# Mapping an antibody Fv onto a MarR-family transcriptional regulator

The binder covered a mixed surface on its target, built from strands, the loops joining them and short stretches of helix. Greasy side chains lay beside acidic and basic ones, so the surface offered both packing and charge pairing. The target was a MarR family transcriptional regulator from Bacillaceae, a member of a well-known family of DNA-binding proteins. The binder was an antibody Fv, with VH and VL numbered sequentially along each chain. All structures and binding effects described here were computed, and none has been tested at the bench.

Target sequence: MSYEEYRVFLKLLGKLDFENYIRVTQTEIAKELGMKQPSVARAIKGLLEQDIIRKGPKVGNSNTYRLNPMIGHKGQGINKTKKEYEHLKRIK

Starting design: VH: EVQLVESGGGLVQPGGSLRLSCAASGYSIRDRSIHWVRQAPGKGLEWVGMILLSLGIIRFNPNFKDRFTISADTSKNTAYLQMNSLRAEDTAVYYCATIDSDASYFYYWGQGTLVTVSS VL: DIQMTQSPSSLSASVGDRVTITCKSSQSITTSKYGFNFLAWYQQKPGKAPKLLIYWADELASGVPSRFSGSGSGTDFTLTISSLQPEDFATYYCQQDYSGLITFGQGTKVEIK

In silico complex, binder last:
């Protein structure tokens, strides 16, 4: 997992709802991380291909994503999931 | 273009061990999860477990956790299912499978390899 | 874990018939916020690996003929073949991925006659 994928992944973890869904635009992520939109798009594509996140249905014009349930879970599990991955300063 | 090929099946005695291989081509196993699914003769599908190398994650169906392990060798682009303490009920065709990023469900499957556990 | 129960276990039908297969989960596999269904359908022919037909309960996978359709929510899901073709004689499986433990239905065998 690349550094940009890791940054985007941690940002998405912070946006999980109770059911592990994320409703967000790539423009929002780019602004919040100080990344260019093409870099965010590539990172999201990589996370999808790696089965780290999964595509969900659109809500209005917004894409949704789901955390792969095998990686982590909502609620109390979200804090443990974040801590589990934050100490990995670089994913090999 | 994505292909998965299982190998290493065969006849084994109860209590024995066997290692299955899932050779991937058309993509790197660093970039996708690999799942193992089995099917006993005349029976349905049963998920065994998975490996996700990019996060170092391995997950198992609880029925197999203590007897089976999953590993990978990125230099050979191959995942492994190590099966120990085999029983007659482990007789099955073993498939490896991976997801399609658009659907996030098992679109790509290997042909399967038969494991027979018999005296 | 979430148990998936299919019915019927087998059926016989003629080419051109409308075929309906049901799948019932032991608990809801539908998200409350968006109504998203964590259910897929697979077709398997003898000696072959399963083939993905439908995901999210009602979305056709790439290359799947439009005579296949899926519906349902909550705990009750249906696969329909609107006009059975000779190549549709196979076993069909539902699968949930709502939790971190994937489970399949027992299968429904569709036979000619």
């Amino acid at each position: 997992m690349s550094y940009e994928e890791y940054r985007v992944f941690l940002k998405l973890l912070g946006k999980l709802d109770f059911e592990n869904y994320i409703r967000v635009t790539q423009t929002e992520i780019a602004k919040e991380l100080g990344m260019k939109q093409p870099s965010v798009a590539r990172a999201i594509k990589g996370l999808l291909e790696q089965d780290i996140i999964r595509k969900g249905p659109k809500v209005g014009n917004s894409n949704t994503y789901r955390l792969n349930p095998m990686i982590g879970h909502k609620g109390q599990g979200i804090n443990k999931t974040k801590k589990e991955y934050e100490h990995l300063k670089r994913i090999k | 273009e994505v292909q998965l090929v299982e190998s290493g099946g065969g006849l084994v005695q109860p209590g024995g061990s066997l290692r299955l291989s899932c050779a991937a081509s058309g993509y790197s196993i660093r970039d996708r999860s690999i799942h193992w699914v089995r099917q006993a003769p005349g029976k349905g599908l049963e998920w065994v477990g998975m490996i996700l190398l990019s996060l170092g994650i391995i997950r198992f169906n609880p029925n197999f956790k203590d007897r089976f392990t999953i590993s990978a060798d990125t230099s050979k682009n191959t995942a492994y299912l190590q099966m120990n303490s085999l029983r007659a009920e482990d007789t099955a065709v073993y498939y490896c499978a991976t997801i399609d990023s658009d659907a996030s469900y098992f679109y790509y499957w290997g042909q399967g390899t038969l494991v027979t556990v018999s005296s | 874990d979430i148990q998936m129960t299919q019915s019927p276990s087998s059926l016989s039908a003629s080419v051109g018939d409308r075929v309906t297969i049901t799948c019932k989960s032991s608990q809801s596999i539908t998200t409350s916020k968006y109504g998203f269904n964590f259910l897929a359908w697979y077709q398997q022919k003898p000696g072959k690996a399963p083939k993905l037909l439908i995901y999210w309960a009602d979305e056709l996978a790439s290359g799947v003929p439009s005579r296949f359709s899926g519906s349902g929510s909550g705990t009750d899901f249906t696969l329909t073949i609107s006009s059975l073709q000779p190549e549709d004689f196979a076993t069909y499986y539902c699968q949930q991925d709502y939790s971190g433990l994937i489970t399949f239905g027992q299968g429904t065998k569709v036979e000619i006659k």

In the starting model, VH lay over target Met70 and Ile71, reaching them mainly through CDR-H2 residues Met50, Leu52, Leu55, Ile57 and Arg59. Its CDR-H1 and CDR-H3 met target Leu48 to Asp51 and the basic Arg54 and Lys55. VL placed a long CDR-L1 against target Tyr21 and the acidic Asp17 and Glu19, while VL Asp97 in CDR-L3 paired with target Arg54 and Arg66. This design was the first template. Each step below was compared with the template of that moment.

## 1. VH L55I with VL Y34W

Our calculations indicated that L55I in CDR-H2, combined with Y34W in CDR-L1, was neutral toward complex formation with the target. The template was kept.

VH Leu55 had packed on target Met1, Ile52, Ile71 and Tyr85. Ile55 held Ile52 and Ile71, gave up Met1 and Tyr85, and picked up Leu88. VL Tyr34 had packed on Tyr21 and Val59. Trp34 kept both, added Arg23 and formed a hydrogen bond to Asp17. Each substitution exchanged like for like, aliphatic for aliphatic and aromatic for aromatic, which may be why little changed.

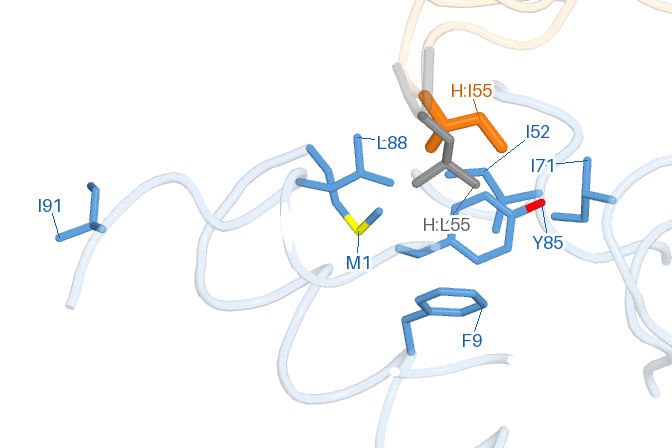
VH L55I shown near target Ile52, Ile71, Tyr85 and Leu88, with the old side chain in gray, the new one in orange and the target's residues in blue. Only one of the repeated predictions is pictured each time, with dashes for its possible hydrogen bonds; the text follows the consensus of the predictions, so the two can differ.

## 2. VL Y98D with VL L101V

The variant carrying Y98D and L101V, both in CDR-L3, should bind the target more tightly than the template. It became the new template.

VL Tyr98 had sat near target Arg66 and Pro69 without a firm contact. Asp98 formed a salt bridge with Lys74. Residue 101 had no steady target contact as either leucine or valine. The new charge pair is therefore the likelier source of the predicted gain, although the two substitutions were never separated. Elsewhere, VH Leu52 lost its packing on Ile71.

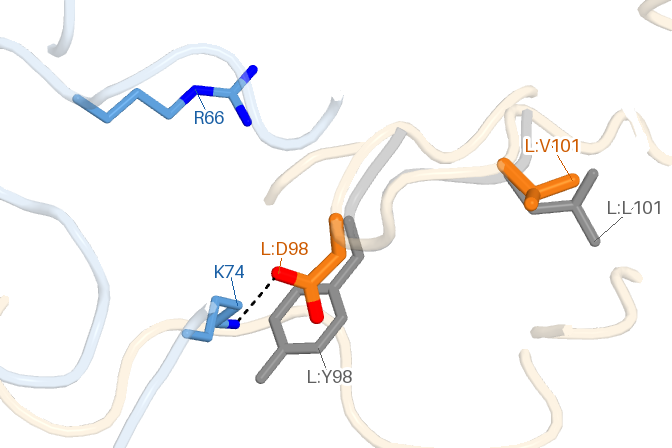
VL Y98D and L101V shown with target Arg66 and Lys74.

## 3. VL D97P

For D97P in CDR-L3, the model expected binding to hold. The template stayed as it was.

This was a drastic change on paper. VL Asp97 had made salt bridges with target Arg54 and Arg66, plus a hydrogen bond from its backbone to Arg66. Pro97 has no charge and only sat close to Arg54, Arg66 and Pro69. At the same time, the neighboring VL Asp98 gained a salt bridge with Arg66. That acid may have covered part of the loss, keeping a negative charge beside a basic patch.

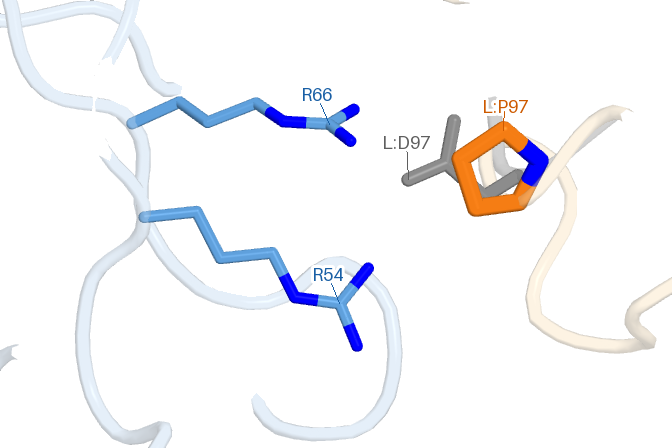
VL D97P shown with target Arg54 and Arg66.

## 4. VH R59E

In terms of binding the target, R59E in CDR-H2 presumably left the binder on par with the template, which was retained.

VH Arg59 had used its side chain for a hydrogen bond to the backbone of target Met70 and a salt bridge with Glu84. Glu59 lost both and packed on Met70 and Lys74 instead. Several contacts shifted around it. VH Arg32 gained packing and a salt bridge with Glu49, and VH Ile57 packed on Gly77. VH Leu55 lost Met1 and Phe9, and VH Asp102 lost its salt bridge with Lys55. With both acidic and basic target residues near position 59, either charge could plausibly find a tolerable setting.

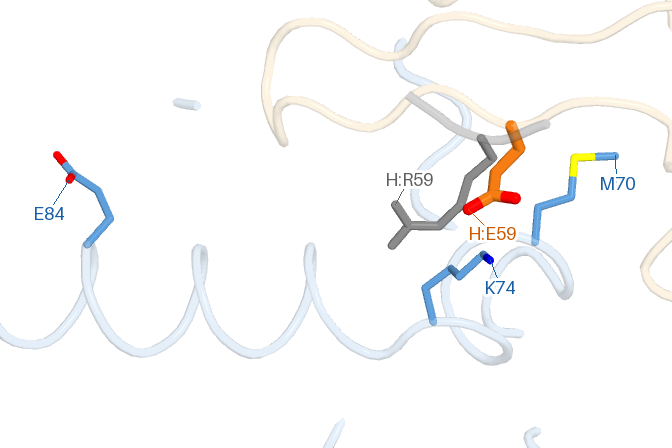
VH R59E shown with target Met70, Lys74 and Glu84.

## 5. VH L52F and R59L with VL F36Y

Against the template, the combination of L52F and R59L in CDR-H2 with F36Y in CDR-L1 likely lost on binding, and by a wide margin. The template was unchanged.

Before the change, VH Leu52 lay close to target Gln50, Asp51, Ile52 and Ile71 without packing firmly. VH Arg59 held the Met70 backbone and Glu84, and VL Phe36 packed on Tyr21, Pro57 and Val59. The model of the variant was too uncertain to say what the new side chains touched. The contacts therefore cannot explain the large predicted loss, nor assign it to any one of the three substitutions.

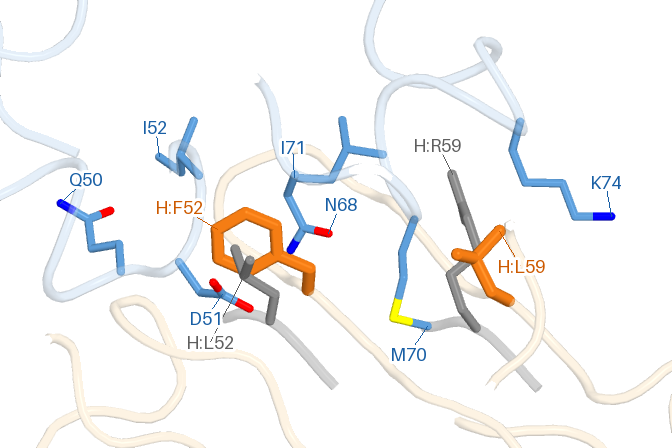
VH L52F and R59L shown among target residues including Gln50, Ile52, Met70 and Ile71.

## 6. VL K33R

It was K33R in CDR-L1 that was evaluated next, and the resulting binder was predicted to be as tight a binder of the target as the template. The template carried on.

In the template, the backbone of VL Lys33 made a hydrogen bond to target Glu19. Arg33 lay near Asp17 and Glu19 but settled into no firm contact with either. VH Ile57, some distance away, lost its packing on Ile71. Both side chains are positively charged and both sat beside acidic residues, which may be why the exchange was so quiet.

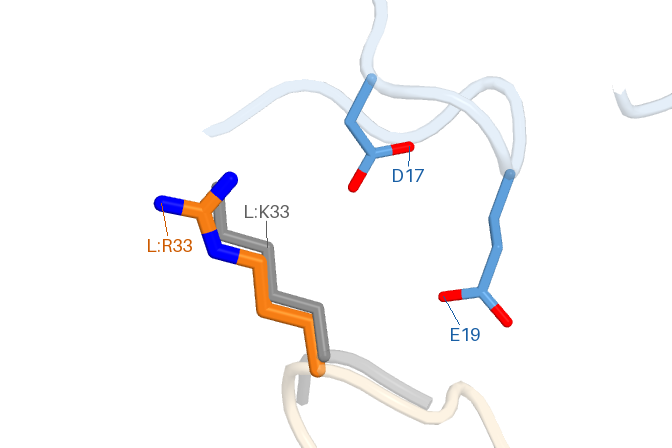
VL K33R shown with target Asp17 and Glu19.

## 7. VH L52H

Our calculations indicated that L52H in CDR-H2 disfavored complex formation with the target. The template was not replaced.

The contact list alone would suggest otherwise. VH Leu52 had only been near target Gln50, Asp51, Ile52 and Ile71, whereas His52 formed a side-chain hydrogen bond to the backbone of Gln50 and packed on Gln50 and Ile52. The one recorded loss was VH Leu55's packing on Phe9. A polar ring may simply suit this partly greasy spot less well than leucine, but the contacts do not demonstrate it.

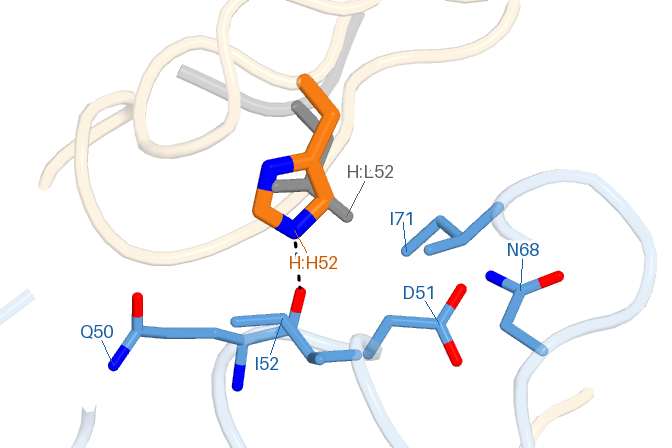
VH L52H shown with target Gln50, Asp51, Ile52, Asn68 and Ile71.

## 8. VH L52K with VL D98T

The variant carrying L52K in CDR-H2 and D98T in CDR-L3 should bind the target less tightly than the template, which therefore stood.

VL Asp98 had held the salt bridge with target Lys74. Threonine has no charge and could not keep it, a plausible contribution to the predicted loss. VH Leu52 again gave way to a polar side chain, this time a charged one. The variant had no dependable modelled pose, so its new contacts are unknown and the two effects cannot be separated.

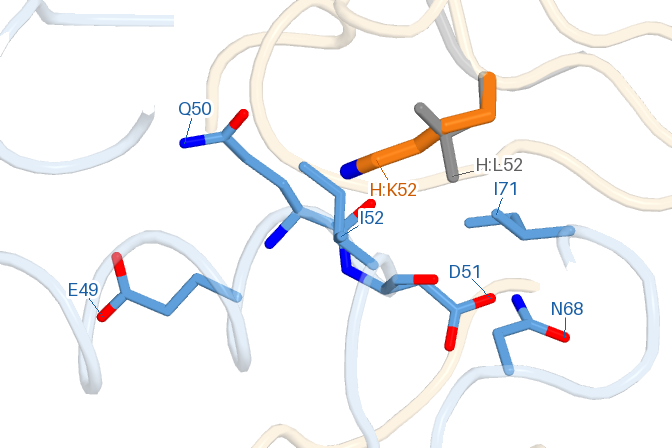
VH L52K, laid onto the earlier design's pose, shown with target residues including Glu49, Gln50, Asp51 and Ile71.

## 9. VH R32N with VH I99R

For R32N in CDR-H1 together with I99R in CDR-H3, the model expected binding to fall. The template remained in place.

VH Arg32 had hovered near target Glu49 and Gln50, and Asn32 did much the same, with Asp51 also close by. VH Ile99 had packed on Asp51. Arg99 packed on Asp51 and Arg54 and formed a salt bridge with Asp51, but it also brought its positive charge close to that of Arg54. That repulsion may have offset the new pair. The loss of positive charge at position 32, near Glu49, could also have mattered.

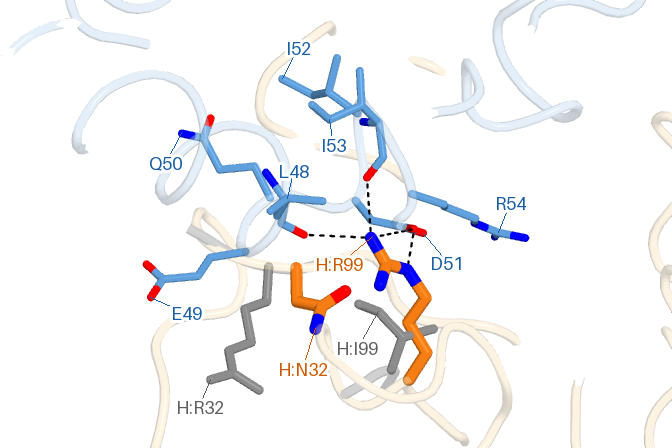
VH R32N and I99R shown with target residues including Glu49, Gln50, Asp51 and Arg54.

## 10. VH D31R

In terms of binding the target, D31R in CDR-H1 presumably made the binder superior to the template. It was carried forward as the new one.

VH Asp31 had met target Gln50 through a hydrogen bond between the two backbones. Arg31 formed a salt bridge with Glu5, a hydrogen bond to Gln50 and packing against Gln50. The only loss noted elsewhere was VH Leu55's packing on Met1. The likely reason is charge: a positive side chain can pair with acidic Glu5, and aspartate cannot.

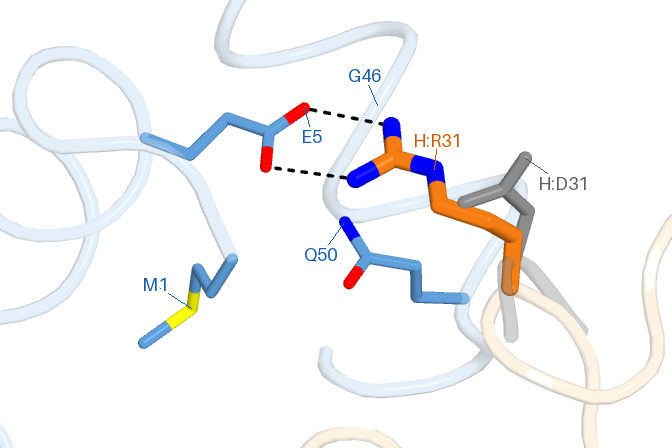
VH D31R shown with target Met1, Glu5, Gly46 and Gln50.

## 11. VH R31K and S54L with VL F38S

Against the template, R31K in CDR-H1, S54L in CDR-H2 and F38S in CDR-L1 together likely lost on binding. The template was held.

Lys31 kept its packing on target Gln50 but not the salt bridge with Glu5 or the hydrogen bond to Gln50. VH Ser54 had both hydrogen-bonded to and packed on Gln50, while Leu54 only packed, on Gln50 and Ile52. VL Phe38 had packed on Tyr21 and Arg66, and Ser38 kept only a hydrogen bond to Arg66. VL Thr31 gained packing on Glu19, and VH His35 lost its packing on Met70. Fewer polar and aromatic contacts fit the predicted drop, but no single substitution can be blamed.

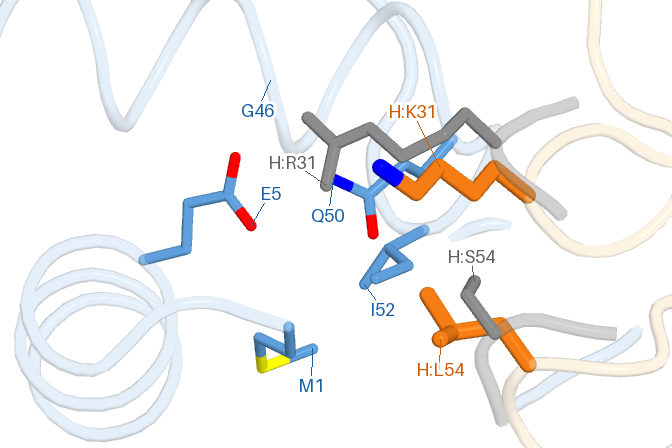
VH R31K and S54L shown with target Met1, Glu5, Gly46, Gln50 and Ile52.

## 12. VL F36V

It was F36V in CDR-L1 that was evaluated, and the resulting binder was predicted to be a tighter binder of the target than the template. It took over as the template.

VL Phe36 had packed on target Tyr21, Pro57 and Val59. Val36 kept Tyr21 and Pro57 but released Val59. Meanwhile, the side chain of VL Trp56 gained a hydrogen bond to the backbone of Lys55, and VH Arg31 lost its hydrogen bond to Gln50. A smaller greasy side chain may fit better here, but the mixed contact changes do not settle the matter.

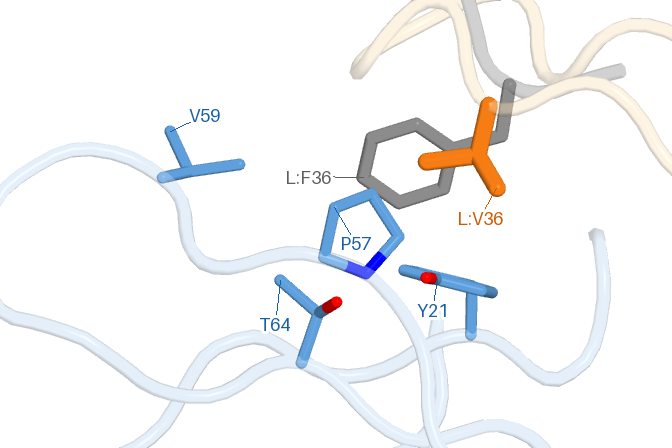
VL F36V shown with target Tyr21, Pro57, Val59 and Thr64.

## 13. VL E59Y

Our calculations indicated that E59Y in CDR-L2 was neutral toward complex formation with the target. The template did not change.

VL Glu59 had made no steady contact with the target. Tyr59 packed on Pro57, a sensible pairing of an aromatic ring with a proline. One added contact at this position was apparently not enough to shift the prediction.

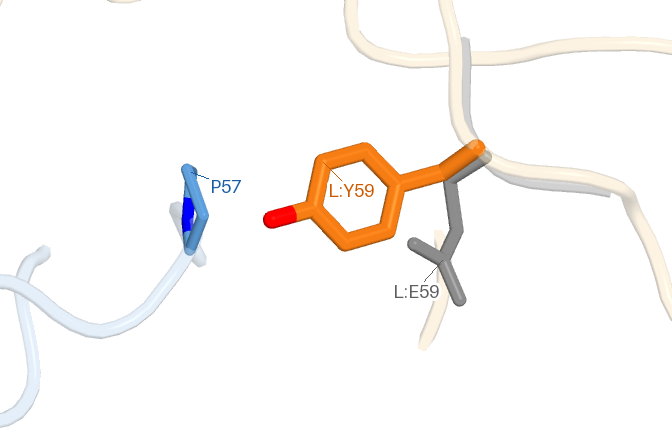
VL E59Y shown with target Pro57.

## 14. VH A103T with VL D58S and E59Y

The variant carrying A103T in CDR-H3 with D58S and E59Y in CDR-L2 should bind the target more tightly than the template. It became the template in turn.

Tyr59 again packed on target Pro57. VL residue 58 touched nothing steadily before or after, and VH Thr103 merely came near Lys55, where Ala103 had made no contact. VH His35 gained a hydrogen bond to Asp51, while VH Ser54 lost its packing on Gln50. Since E59Y alone had been neutral, the gain probably needed A103T, D58S or the combination. The contacts do not show which.

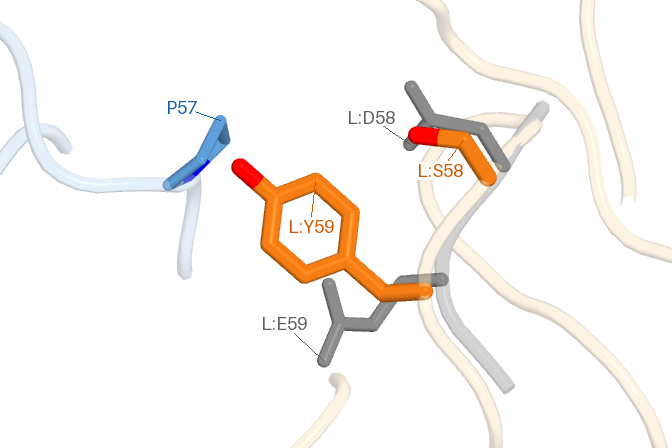
VL D58S and E59Y shown with target Pro57.

## 15. VL S32K with VL W56T

For S32K in CDR-L1 with W56T in CDR-L2, the model expected binding to fall. The template was left alone.

VL Ser32 had bonded to target Glu19 through both backbone and side chain, and Lys32 kept only the backbone bond. VL Trp56 had packed on Lys55, Gly56 and Pro57 and hydrogen-bonded to the Lys55 backbone. Thr56 reached nothing steadily. VH Ser33 and His35 lost their contacts with Asp51, although VH Leu55 gained Met1 and Phe9, and VH Arg59 packed on Met70. Losing the large aromatic side chain is a likely contributor, but S32K was not tested apart from it.

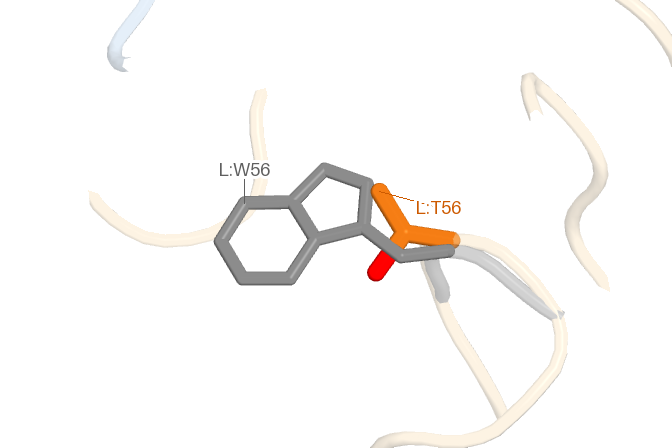
VL W56T, with the old binder laid onto the new pose and no target residue close enough to be drawn.

## The final design

The template set in step 14 was the best design overall, and it was predicted to bind far more tightly than the starting design. It carried D31R and A103T in VH, and F36V, D58S, E59Y, Y98D and L101V in VL.

Final design: VH: EVQLVESGGGLVQPGGSLRLSCAASGYSIRRRSIHWVRQAPGKGLEWVGMILLSLGIIRFNPNFKDRFTISADTSKNTAYLQMNSLRAEDTAVYYCATIDSDTSYFYYWGQGTLVTVSS VL: DIQMTQSPSSLSASVGDRVTITCKSSQSITTSKYGVNFLAWYQQKPGKAPKLLIYWASYLASGVPSRFSGSGSGTDFTLTISSLQPEDFATYYCQQDDSGVITFGQGTKVEIK

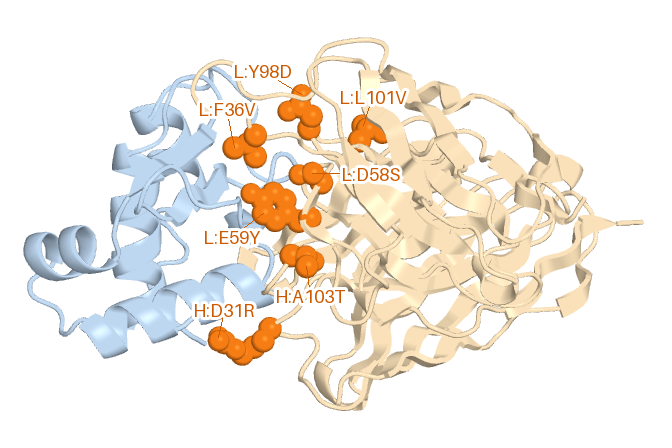
The whole final complex, with the target in pale blue, the binder in pale orange and the side chains that differ from the start as orange spheres.

## What this target wants from a binder

The predictions favored charge placed opposite charge. At VH 31, arginine facing target Glu5 and Gln50 outdid aspartate, while lysine appeared only in a losing combination. At VL 98, aspartate facing Lys74 was the better choice, though it arrived with L101V. VL Asp97 contacted Arg54 and Arg66 yet could be replaced by proline at no predicted cost, at least with Asp98 beside it.

The greasy center, target Ile52, Met70 and Ile71, was met by VH Met50, Leu52, Leu55 and Ile57. Leucine is the safest choice at VH 52: histidine alone was predicted to weaken binding, and phenylalanine and lysine appeared only in losing combinations. VH 55 seemed to accept isoleucine, and VH 59 accepted either arginine or glutamate.

On the VL side, position 36 favored the small, greasy valine over phenylalanine. Trp56 appears worth keeping for its hold on target Lys55 to Pro57, and Ser32 for its bonds to Glu19, though the two were only changed together. Tyr59 adds packing on Pro57 but did not help by itself.

The predictions advise against polar side chains at VH 52. More tentatively, they advise against a positive charge at VH 99 near Arg54, and against trading away VH Ser54 or VL Phe38.